Biochemist: The target is an ABM domain-containing protein from the SAR116 cluster.

Target sequence: MSSLDNSVIGINAILKPKDAGREWRNFVENLVLINKEKGYAFLYEIYELDGIVHLHQRFKDAVAYKKQFEFFSAEIAEEFYGFFEVQKIAVYGEVSKDIHKALAGINAKFFSTVARF

Starting antibody Fv, with heavy chain (HC) and light chain (LC) each numbered sequentially: VH: EVQLQESGPSLVKPSQTLSLTCSVTGDSNTLVNWSWIRKFPGNKLEYMGYISVTGSTDYHPSLKSRISITRDTSKNQYYLQLNSVTTEDTATYYCASESGVVWGAGTTVTVSS VL: DIVLTQSPATLSVTPGDSVSLSCRASQSVSNNLHWYQQKSHESPRLLIKYASTLVSGIPSRFSGSGSGTDFTLSINSVETEDFGMYFCQQRNSFPYTFGGGTKLEIK

Predicted structure:
């Protein structure tokens, strides 16, 4: 009877909008809907305070995250980077070796899971 | 904002290897997959292949025996190598993001004796 | 390979006309069908992604519809800048393929 779910992969990103206008907000509303339709993440949240944006994602396991990673790089990335400068990325849990290398190449920080539910 | 520019020879002889470079500028530390596409005389477009952020590739089956797409991430450059060219490889060559949102200007390559 | 058949091959119109361009796939591509414009001496420009989603910065006179095997690009009130080639592309199955194009020209 384990209540711990240590297979979950988490991504927390801190973003800064490149333009203070409303276009980035429209983009993120559509981005949330697209990610809901894909269903790879079971949590996909975007928050703002004073021009700083937090993006939080959670995935059942590394397989689900791999699908999200591949979808992002194939379809979303260039528009996303048109709206946001990525300030920090934290990766929680164990991703595949090749994805770890790619995320390290964009200065992500990696954390091992200690406990979660 | 990301910009792409193709470079390489405009003339290649049959049986030689065509080598092209795609230089990516702007936001160079990004998770984008890059592809090569060519347009033949007569306006026919062919998707040649792509290279992913993790370095994996997929190639058009008709080119698989003679195509190579590689990268140098430290230079933010992506390379097309097409071996044993014939006059049927005469085309304008483009690099583009896999999604098709961003394209280079294209470079015309003629294969001729 | 999935074959995309575009019709008509050429469409001659007067500015202000509304037009529809057809793309038919040899097998289902779900909604993974995309539309490009290419003017003379320019690179392709993505207009519509996933059959019906208008790309940021593309004029609202462009729209797309369809799913499965039958797709339509519509231009409401053609402007002089719209003349050129139009291509559909599927990315449902590799190799990704393009249609043969429709030339939109001034009457």
């Amino acid at each position: 009877m384990s209540s711990l779910d240590n297979s979950v992969i988490g991504i927390n990103a801190i973003l800064k909008p490149k333009d203070a206008g409303r276009e980035w907000r429209n983009f993120v509303e559509n981005l949330v809907l697209i990610n809901k339709e894909k269903g790879y993440a079971f949590l996909y949240e975007i928050y703002e305070l004073d021009g700083i944006v937090h993006l939080h994602q959670r995935f059942k396991d590394a397989v689900a995250y791999k699908k999200q990673f591949e979808f992002f790089s194939a379809e979303i990335a260039e528009e996303f980077y048109g709206f946001f400068e990525v300030q920090k990325i934290a990766v929680y849990g164990e991703v595949s070796k090749d994805i770890h290398k790619a995320l390290a190449g964009i200065n992500a920080k990696f954390f091992s899971t200690v406990a979660r539910f | 904002e990301v910009q792409l520019q193709e470079s390489g020879p405009s003339l290649v002889k049959p049986s030689q290897t065509l080598s092209l470079t795609c230089s990516v500028t702007g936001d160079s530390n990004t998770l984008v997959n890059w592809s090569w596409i060519r347009k033949f005389p007569g306006n026919k477009l062919e998707y040649m292949g792509y290279i992913s952020v993790t370095g994996s590739t997929d190639y058009h089956p008709s080119l698989k025996s003679r195509i190579s797409i590689t990268r140098d991430t430290s230079k933010n450059q992506y390379y097309l190598q097409l071996n044993s060219v014939t006059t049927e490889d005469t085309a304008t060559y483009y690099c583009a993001s896999e999604s098709g949102v961003v394209w280079g200007a294209g470079t015309t390559v003629t294969v001729s004796s | 390979d999935i074959v995309l058949t575009q019709s008509p091959a050429t469409l001659s119109v007067t500015p202000g006309d509304s037009v529809s361009l057809s793309c038919r796939a040899s097998q289902s591509v779900s909604n993974n069908l995309h539309w490009y414009q290419q003017k003379s001496h320019e690179s392709p420009r993505l207009l519509i992604k996933y059959a019906s989603t208008l790309v940021s910065g593309i004029p609202s006179r462009f729209s797309g519809s369809g799913s499965g095997t039958d797709f339509t690009l519509s231009i409401n009130s053609v402007e002089t800048e719209d003349f050129g080639m139009y291509f559909c592309q599927q990315r449902n199955s590799f190799p990704y393929t393009f249609g043969g194009g429709t030339k939109l020209e001034i009457k």

Structural biologist: The structures and binding changes here are all computed predictions, unconfirmed by measurement.

Biochemist: HC S99, in CDR-H3, makes a backbone hydrogen bond with target A74, packs against E75 and hydrogen-bonds to E78. Would S99P be preferred over the starting design?

Structural biologist: No, the starting design is predicted to bind better. Proline touches target E75 and E78 but loses both hydrogen bonds, having neither a backbone NH nor a hydroxyl. New backbone bonds from HC V101 and V102 to E78 apparently don't compensate.

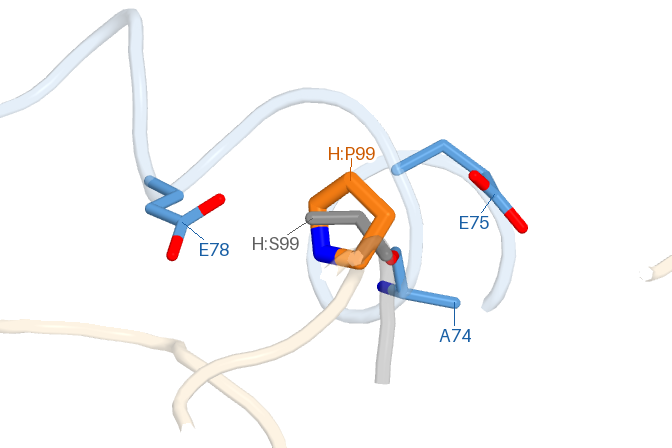
HC S99P with target A74, E75 and E78; close-ups show the old side chain gray, the new one orange and target residues blue. The close-ups each come from a single predicted structure, whose polar contacts are dashed; the text follows the consensus of the predictions, so the two can differ.

Biochemist: HC V102, in the same loop, rests against target E78. Is V102N a better binder?

Structural biologist: No, they're predicted to be on par. Asparagine keeps the contact and adds a hydrogen bond to E78, which may only repay the cost of shedding water.

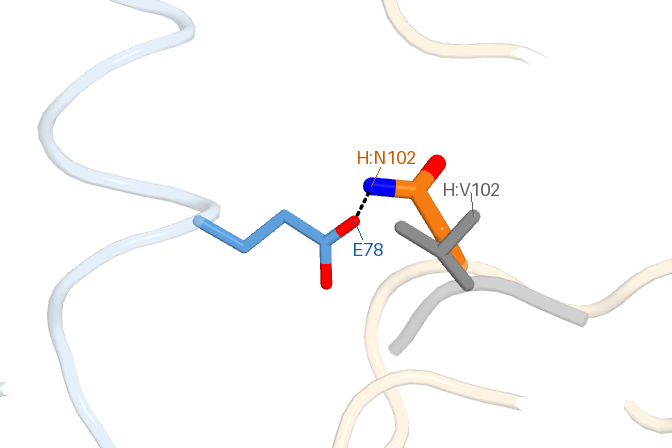
HC V102N beside target E78.

Biochemist: HC N29 in CDR-H1 grazes target G105 and I106, and HC T54 in CDR-H2 packs against D98. Would N29F with T54R hurt?

Structural biologist: Yes, they're predicted to hurt badly. F29 finds no steady contact. R54 forms salt bridges with target E70 and D98 but approaches the positive K66, while HC L31 and N33 each lose a hydrogen bond. Repulsion or displacement could outweigh the bridges, though I can't separate the mutations.

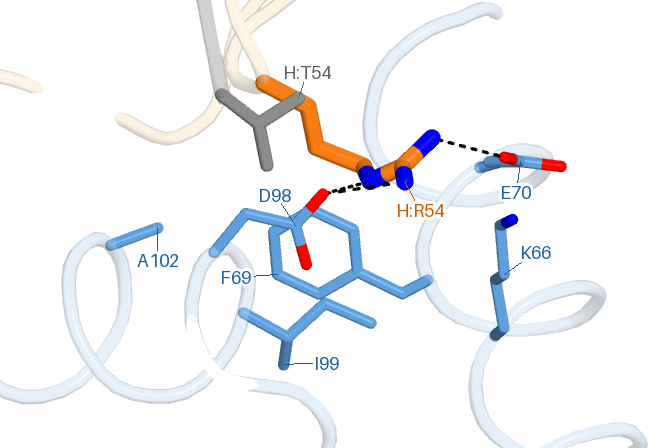
HC T54R with target K66, F69, E70, D98, I99 and A102.

Biochemist: LC R91, in CDR-L3, forms a salt bridge with target E75. Is R91S affinity-enhancing, reducing or neutral?

Structural biologist: Affinity-reducing, by prediction. The short, uncharged serine makes no steady contact, and HC N33 loses a hydrogen bond to target S73. Arginine's reach and charge seem to suit this acidic spot.

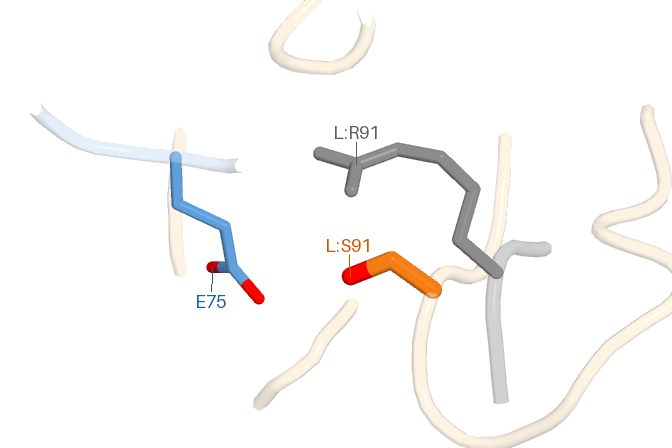
LC R91S beside target E75.

Biochemist: HC V32 sits against target A77, E78 and Y81. Would V32M be preferred?

Structural biologist: No, valine is predicted to bind better. Methionine touches the same residues, but neighboring HC N33 loses a hydrogen bond to target S73. The longer side chain may nudge the loop out of place.

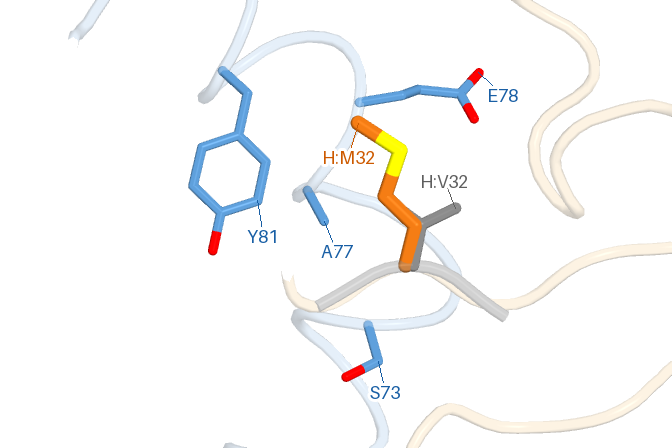
HC V32M with target S73, A77, E78 and Y81.

Biochemist: HC L31 packs against target F69, F72 and I106, its backbone bonding to Y81. HC N33 hydrogen-bonds to target S73 through backbone and side chain. Does L31F with N33R make a better binder?

Structural biologist: No, a far poorer one in the prediction. The complex has no reliable pose, so I can't describe new contacts. Two enlarged side chains may overcrowd this stretch.

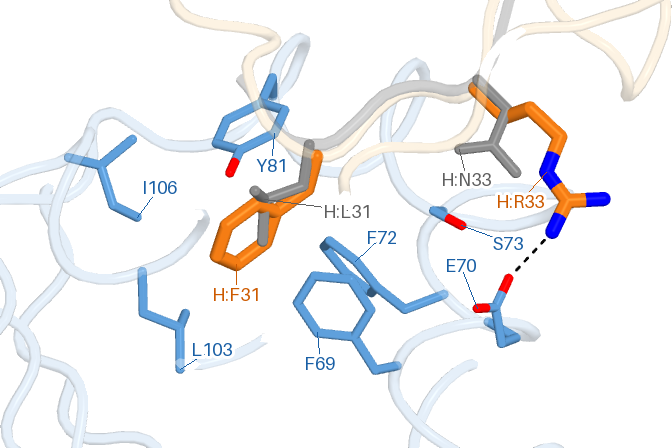
HC L31F and N33R with target F69, E70, F72, S73, Y81, L103 and I106.

Biochemist: At that same hydrophobic contact and S73 partner, would HC L31M with N33H hurt?

Structural biologist: Yes, the predicted loss is large. The placement is again too uncertain to read contacts from, and neither mutation can be blamed individually.

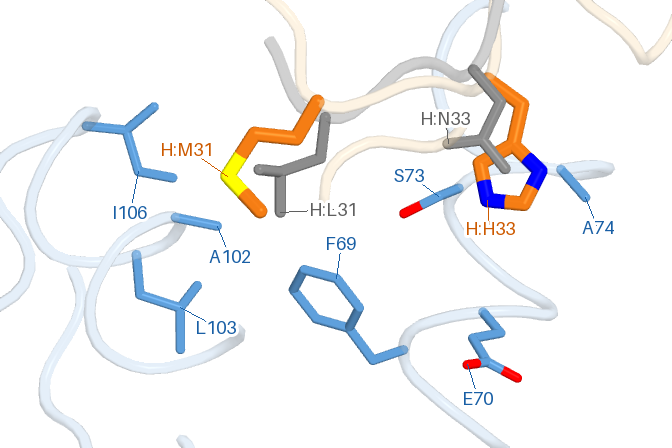
HC L31M and N33H with target F69, E70, S73, A74, A102, L103 and I106.

Biochemist: HC V32 touches target A77, E78 and Y81, and HC E98 in CDR-H3 touches A74. How would you categorise V32F with E98P?

Structural biologist: Strongly affinity-reducing, as modelled. F32 keeps valine's partners, while P98 only brushes A74. The contacts hardly explain so large a drop; the ring's bulk or proline's backbone constraint could contribute.

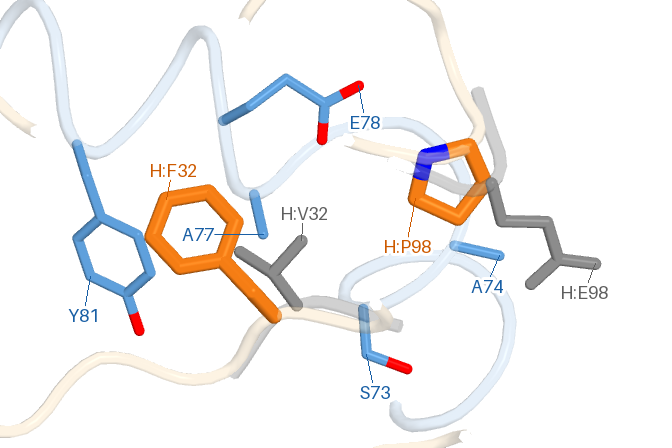
HC V32F and E98P with target S73, A74, A77, E78 and Y81.

Biochemist: In CDR-H2, HC V53 packs against target F69, while HC S56 has no steady contact. Would V53P with S56E be preferred?

Structural biologist: Yes, it's predicted to bind better, and it becomes the best design so far, carrying both mutations forward. P53 touches target F69 and S73, and HC T54 now reaches F69. E56 forms a salt bridge with target K66, though near the acidic E70 and D98. Closer packing, the bridge or both may help.

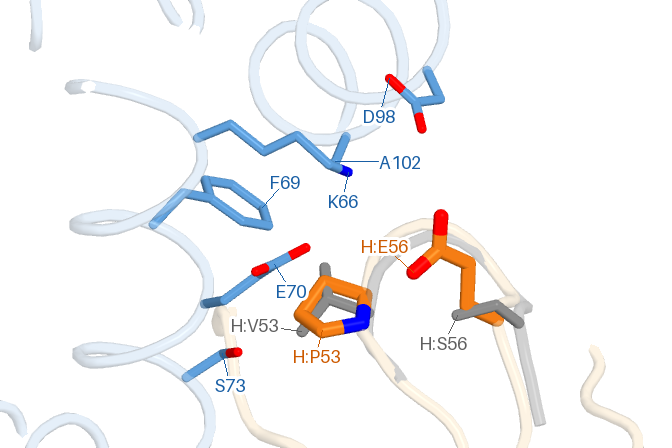
HC V53P and S56E with target K66, F69, E70, S73, D98 and A102.

Biochemist: HC S97 lies against target E78. Is S97E a better binder than the best design so far?

Structural biologist: No, it's predicted to be much poorer. Glutamate still contacts E78, which presumably forces two negative charges together.

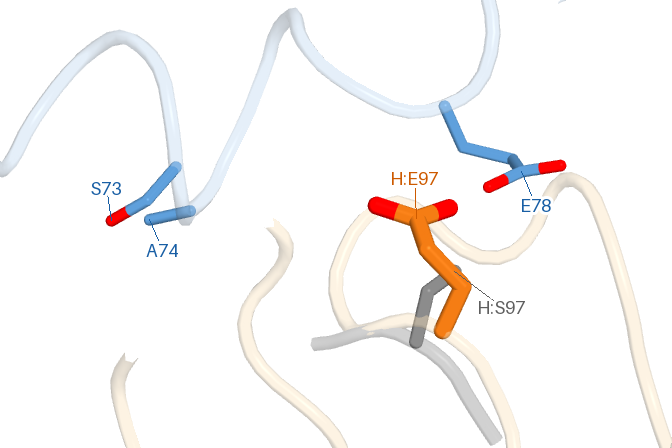
HC S97E with target S73, A74 and E78.

Biochemist: HC N33 bonds twice to target S73 and packs against A74. Would N33Y hurt?

Structural biologist: Yes, severely, according to the prediction. Tyrosine keeps the backbone bond and reaches target E70, but the side-chain bond to S73 disappears. So do the HC L31 contact with F72 and the HC E56 bridge to K66. The ring probably demands too much room.

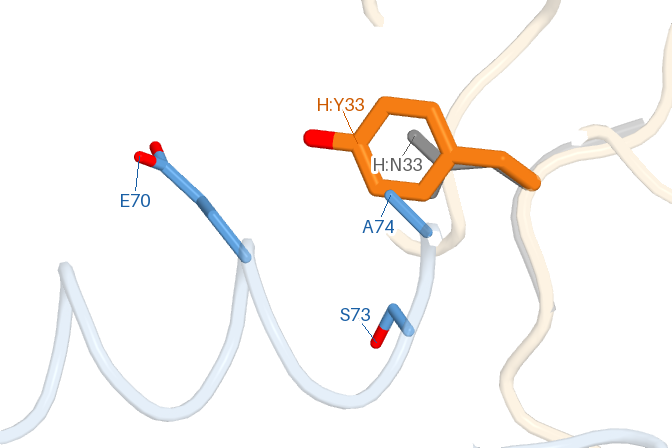
HC N33Y with target E70, S73 and A74.

Biochemist: HC N29 only skims target G105 and I106. Which category does N29L fall into?

Structural biologist: Affinity-reducing, in the model. Leucine settles against target E78 and Y81, and HC T30 gains a hydrogen bond to Y81, but HC V32 loses its contact there. The loop seems to rearrange, trading old contacts for new.

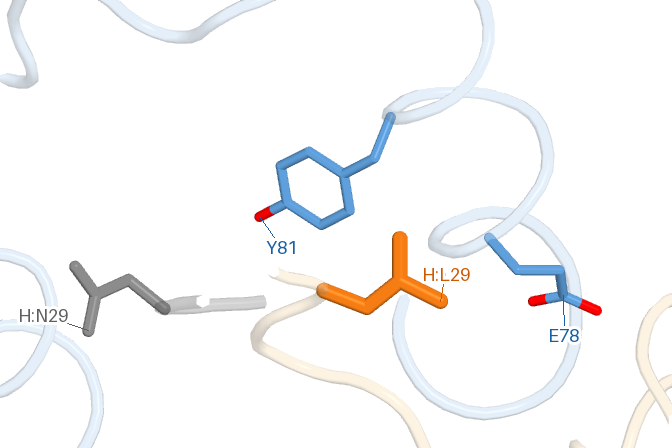
HC N29L with target E78 and Y81, the old binder laid onto the new pose.

Biochemist: HC L31 now packs against target F69, F72, A102 and I106, with its backbone bond to Y81. Would L31H be preferred?

Structural biologist: No, the best design so far is predicted to bind better. Histidine touches target F69, F72, S73 and Y81 but loses A102, I106 and the backbone bond. A polar ring likely suits this hydrophobic patch less well than leucine.

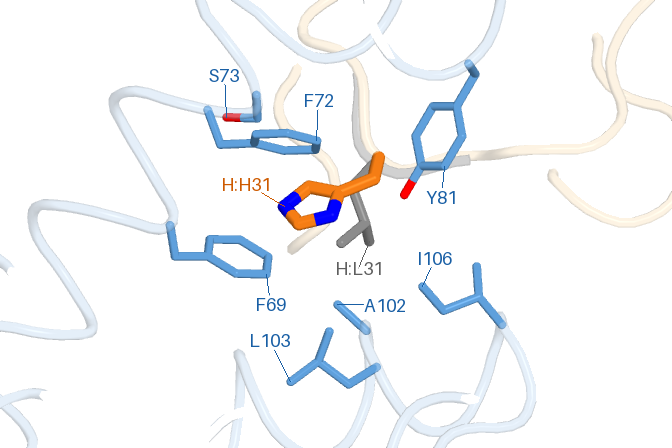
HC L31H with target F69, F72, S73, Y81, A102, L103 and I106.

Biochemist: Back at HC N29, with its faint contact to target G105 and I106, is N29W a better binder?

Structural biologist: No, the predictions put them level. Tryptophan lies against target E78 and Y81, and HC V32 and E98 gain contacts with E78, but HC S99 loses A74 and E75. Gains and losses may cancel; the contacts don't clearly explain why leucine fares worse.

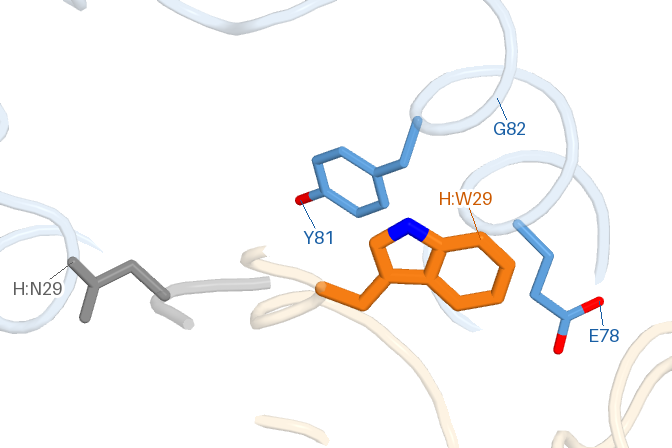
HC N29W with target E78, Y81 and G82, the old binder laid onto the new pose.

Biochemist: LC K49, a framework residue, forms a salt bridge with target E79. Would K49D hurt?

Structural biologist: Yes, it's predicted to hurt greatly. No dependable pose emerges, but reversing the charge would plausibly turn attraction to E79 into repulsion.

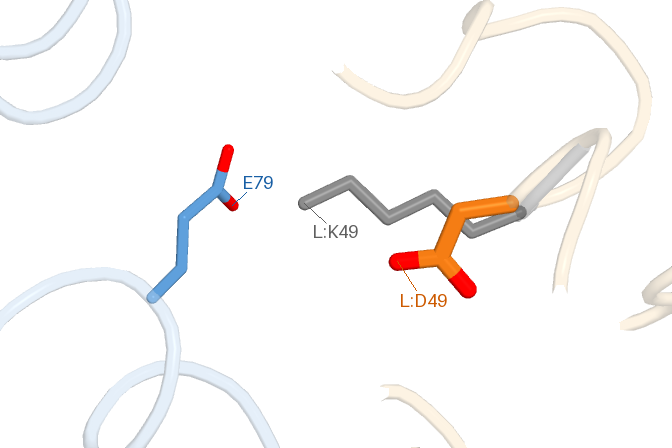
LC K49D beside target E79, the variant laid onto the earlier design's pose.

Biochemist: HC T30 packs against target Y81. How would you classify T30V?

Structural biologist: Affinity-neutral, as computed. Valine leaves Y81 and just grazes target I106, suggesting that threonine's hydroxyl and contact contribute little.

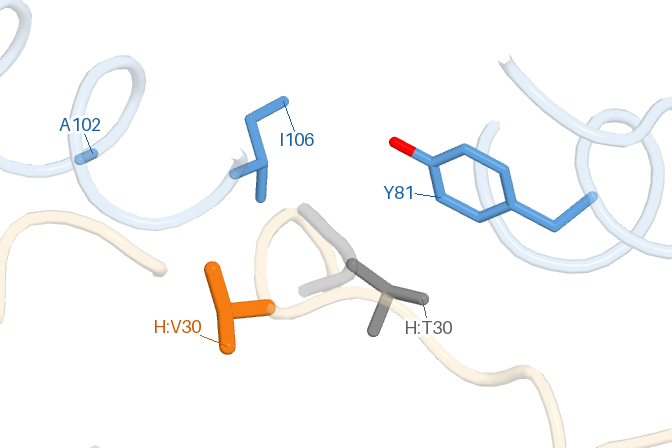
HC T30V with target Y81, A102 and I106.

Biochemist: HC E98 rests on target A74. Would E98Q be preferred?

Structural biologist: Yes, it's predicted to bind better and is kept in the best design so far. Glutamine retains the A74 contact, and HC V32 gains one with target E78, although HC D27 loses a salt bridge to K18. Removing a negative charge near target E75 and E78 probably eases repulsion.

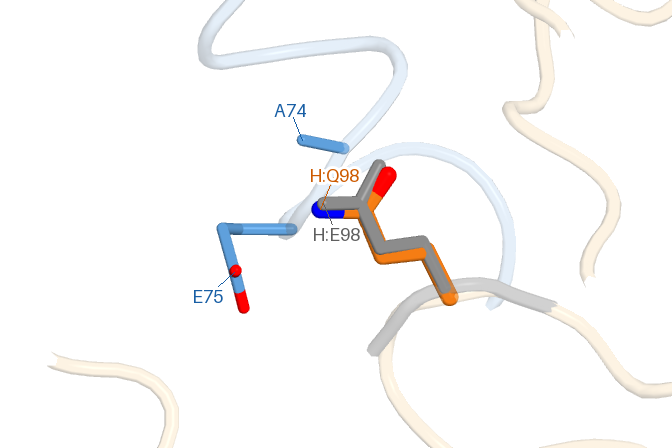
HC E98Q with target A74 and E75.

Biochemist: HC W34, in CDR-H1, has no steady contact with the target. Is W34R a better binder?

Structural biologist: Yes, it's the better binder by prediction, and it's kept. Arginine forms a salt bridge with target E78. That likely outweighs what is lost: the HC S97 hydrogen bond to E78, and the HC T30 contact and L31 backbone bond with Y81.

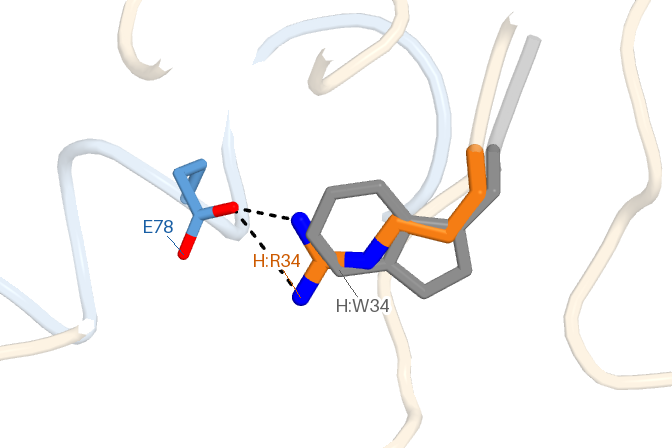
HC W34R beside target E78.

Biochemist: Which design is best overall?

Structural biologist: The one carrying HC W34R, V53P, S56E and E98Q. It's predicted to bind far better than the start, with a confidently modelled interface.

Its sequence: VH: EVQLQESGPSLVKPSQTLSLTCSVTGDSNTLVNRSWIRKFPGNKLEYMGYISPTGETDYHPSLKSRISITRDTSKNQYYLQLNSVTTEDTATYYCASQSGVVWGAGTTVTVSS VL: DIVLTQSPATLSVTPGDSVSLSCRASQSVSNNLHWYQQKSHESPRLLIKYASTLVSGIPSRFSGSGSGTDFTLSINSVETEDFGMYFCQQRNSFPYTFGGGTKLEIK

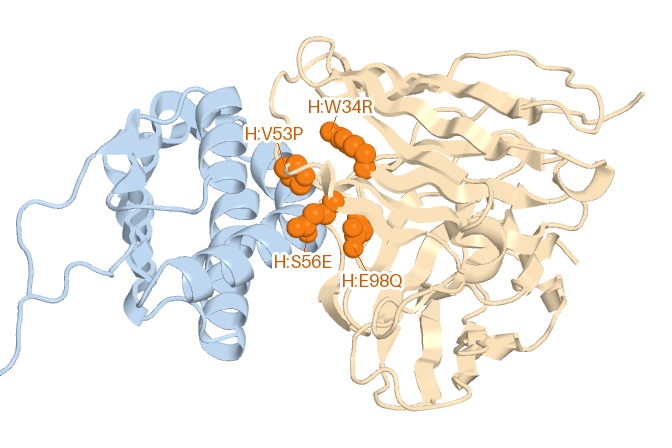
The whole final complex, target pale blue and binder pale orange, with side chains that differ from the start as orange spheres.

Biochemist: What does this target want from a binder?

Structural biologist: The predictions favor charge complementarity along its acidic helix, with LC R91 facing target E75, HC R34 facing E78 and LC K49 facing E79. Nearby, they favor uncharged residues over glutamate at HC 97 and 98.

They also favor a close fit from modest side chains: hydrophobic HC L31 against target F69, A102 and I106, and compact HC V32 against A77 and E78. Small polar HC N33 and S99 supply hydrogen bonds to target S73 and A74. HC P53, packed against target F69, is favored together with E56, although the E56 bridge to K66 is absent from the final model.

The changes to avoid, on these predictions, are extra bulk at HC 32 or 33, a polar ring at HC 31, proline at HC 99, and negative charge facing the target's glutamates. HC 30 and 102 tolerate the similar-sized replacements tried, while larger hydrophobic residues at HC 29 bring no predicted gain.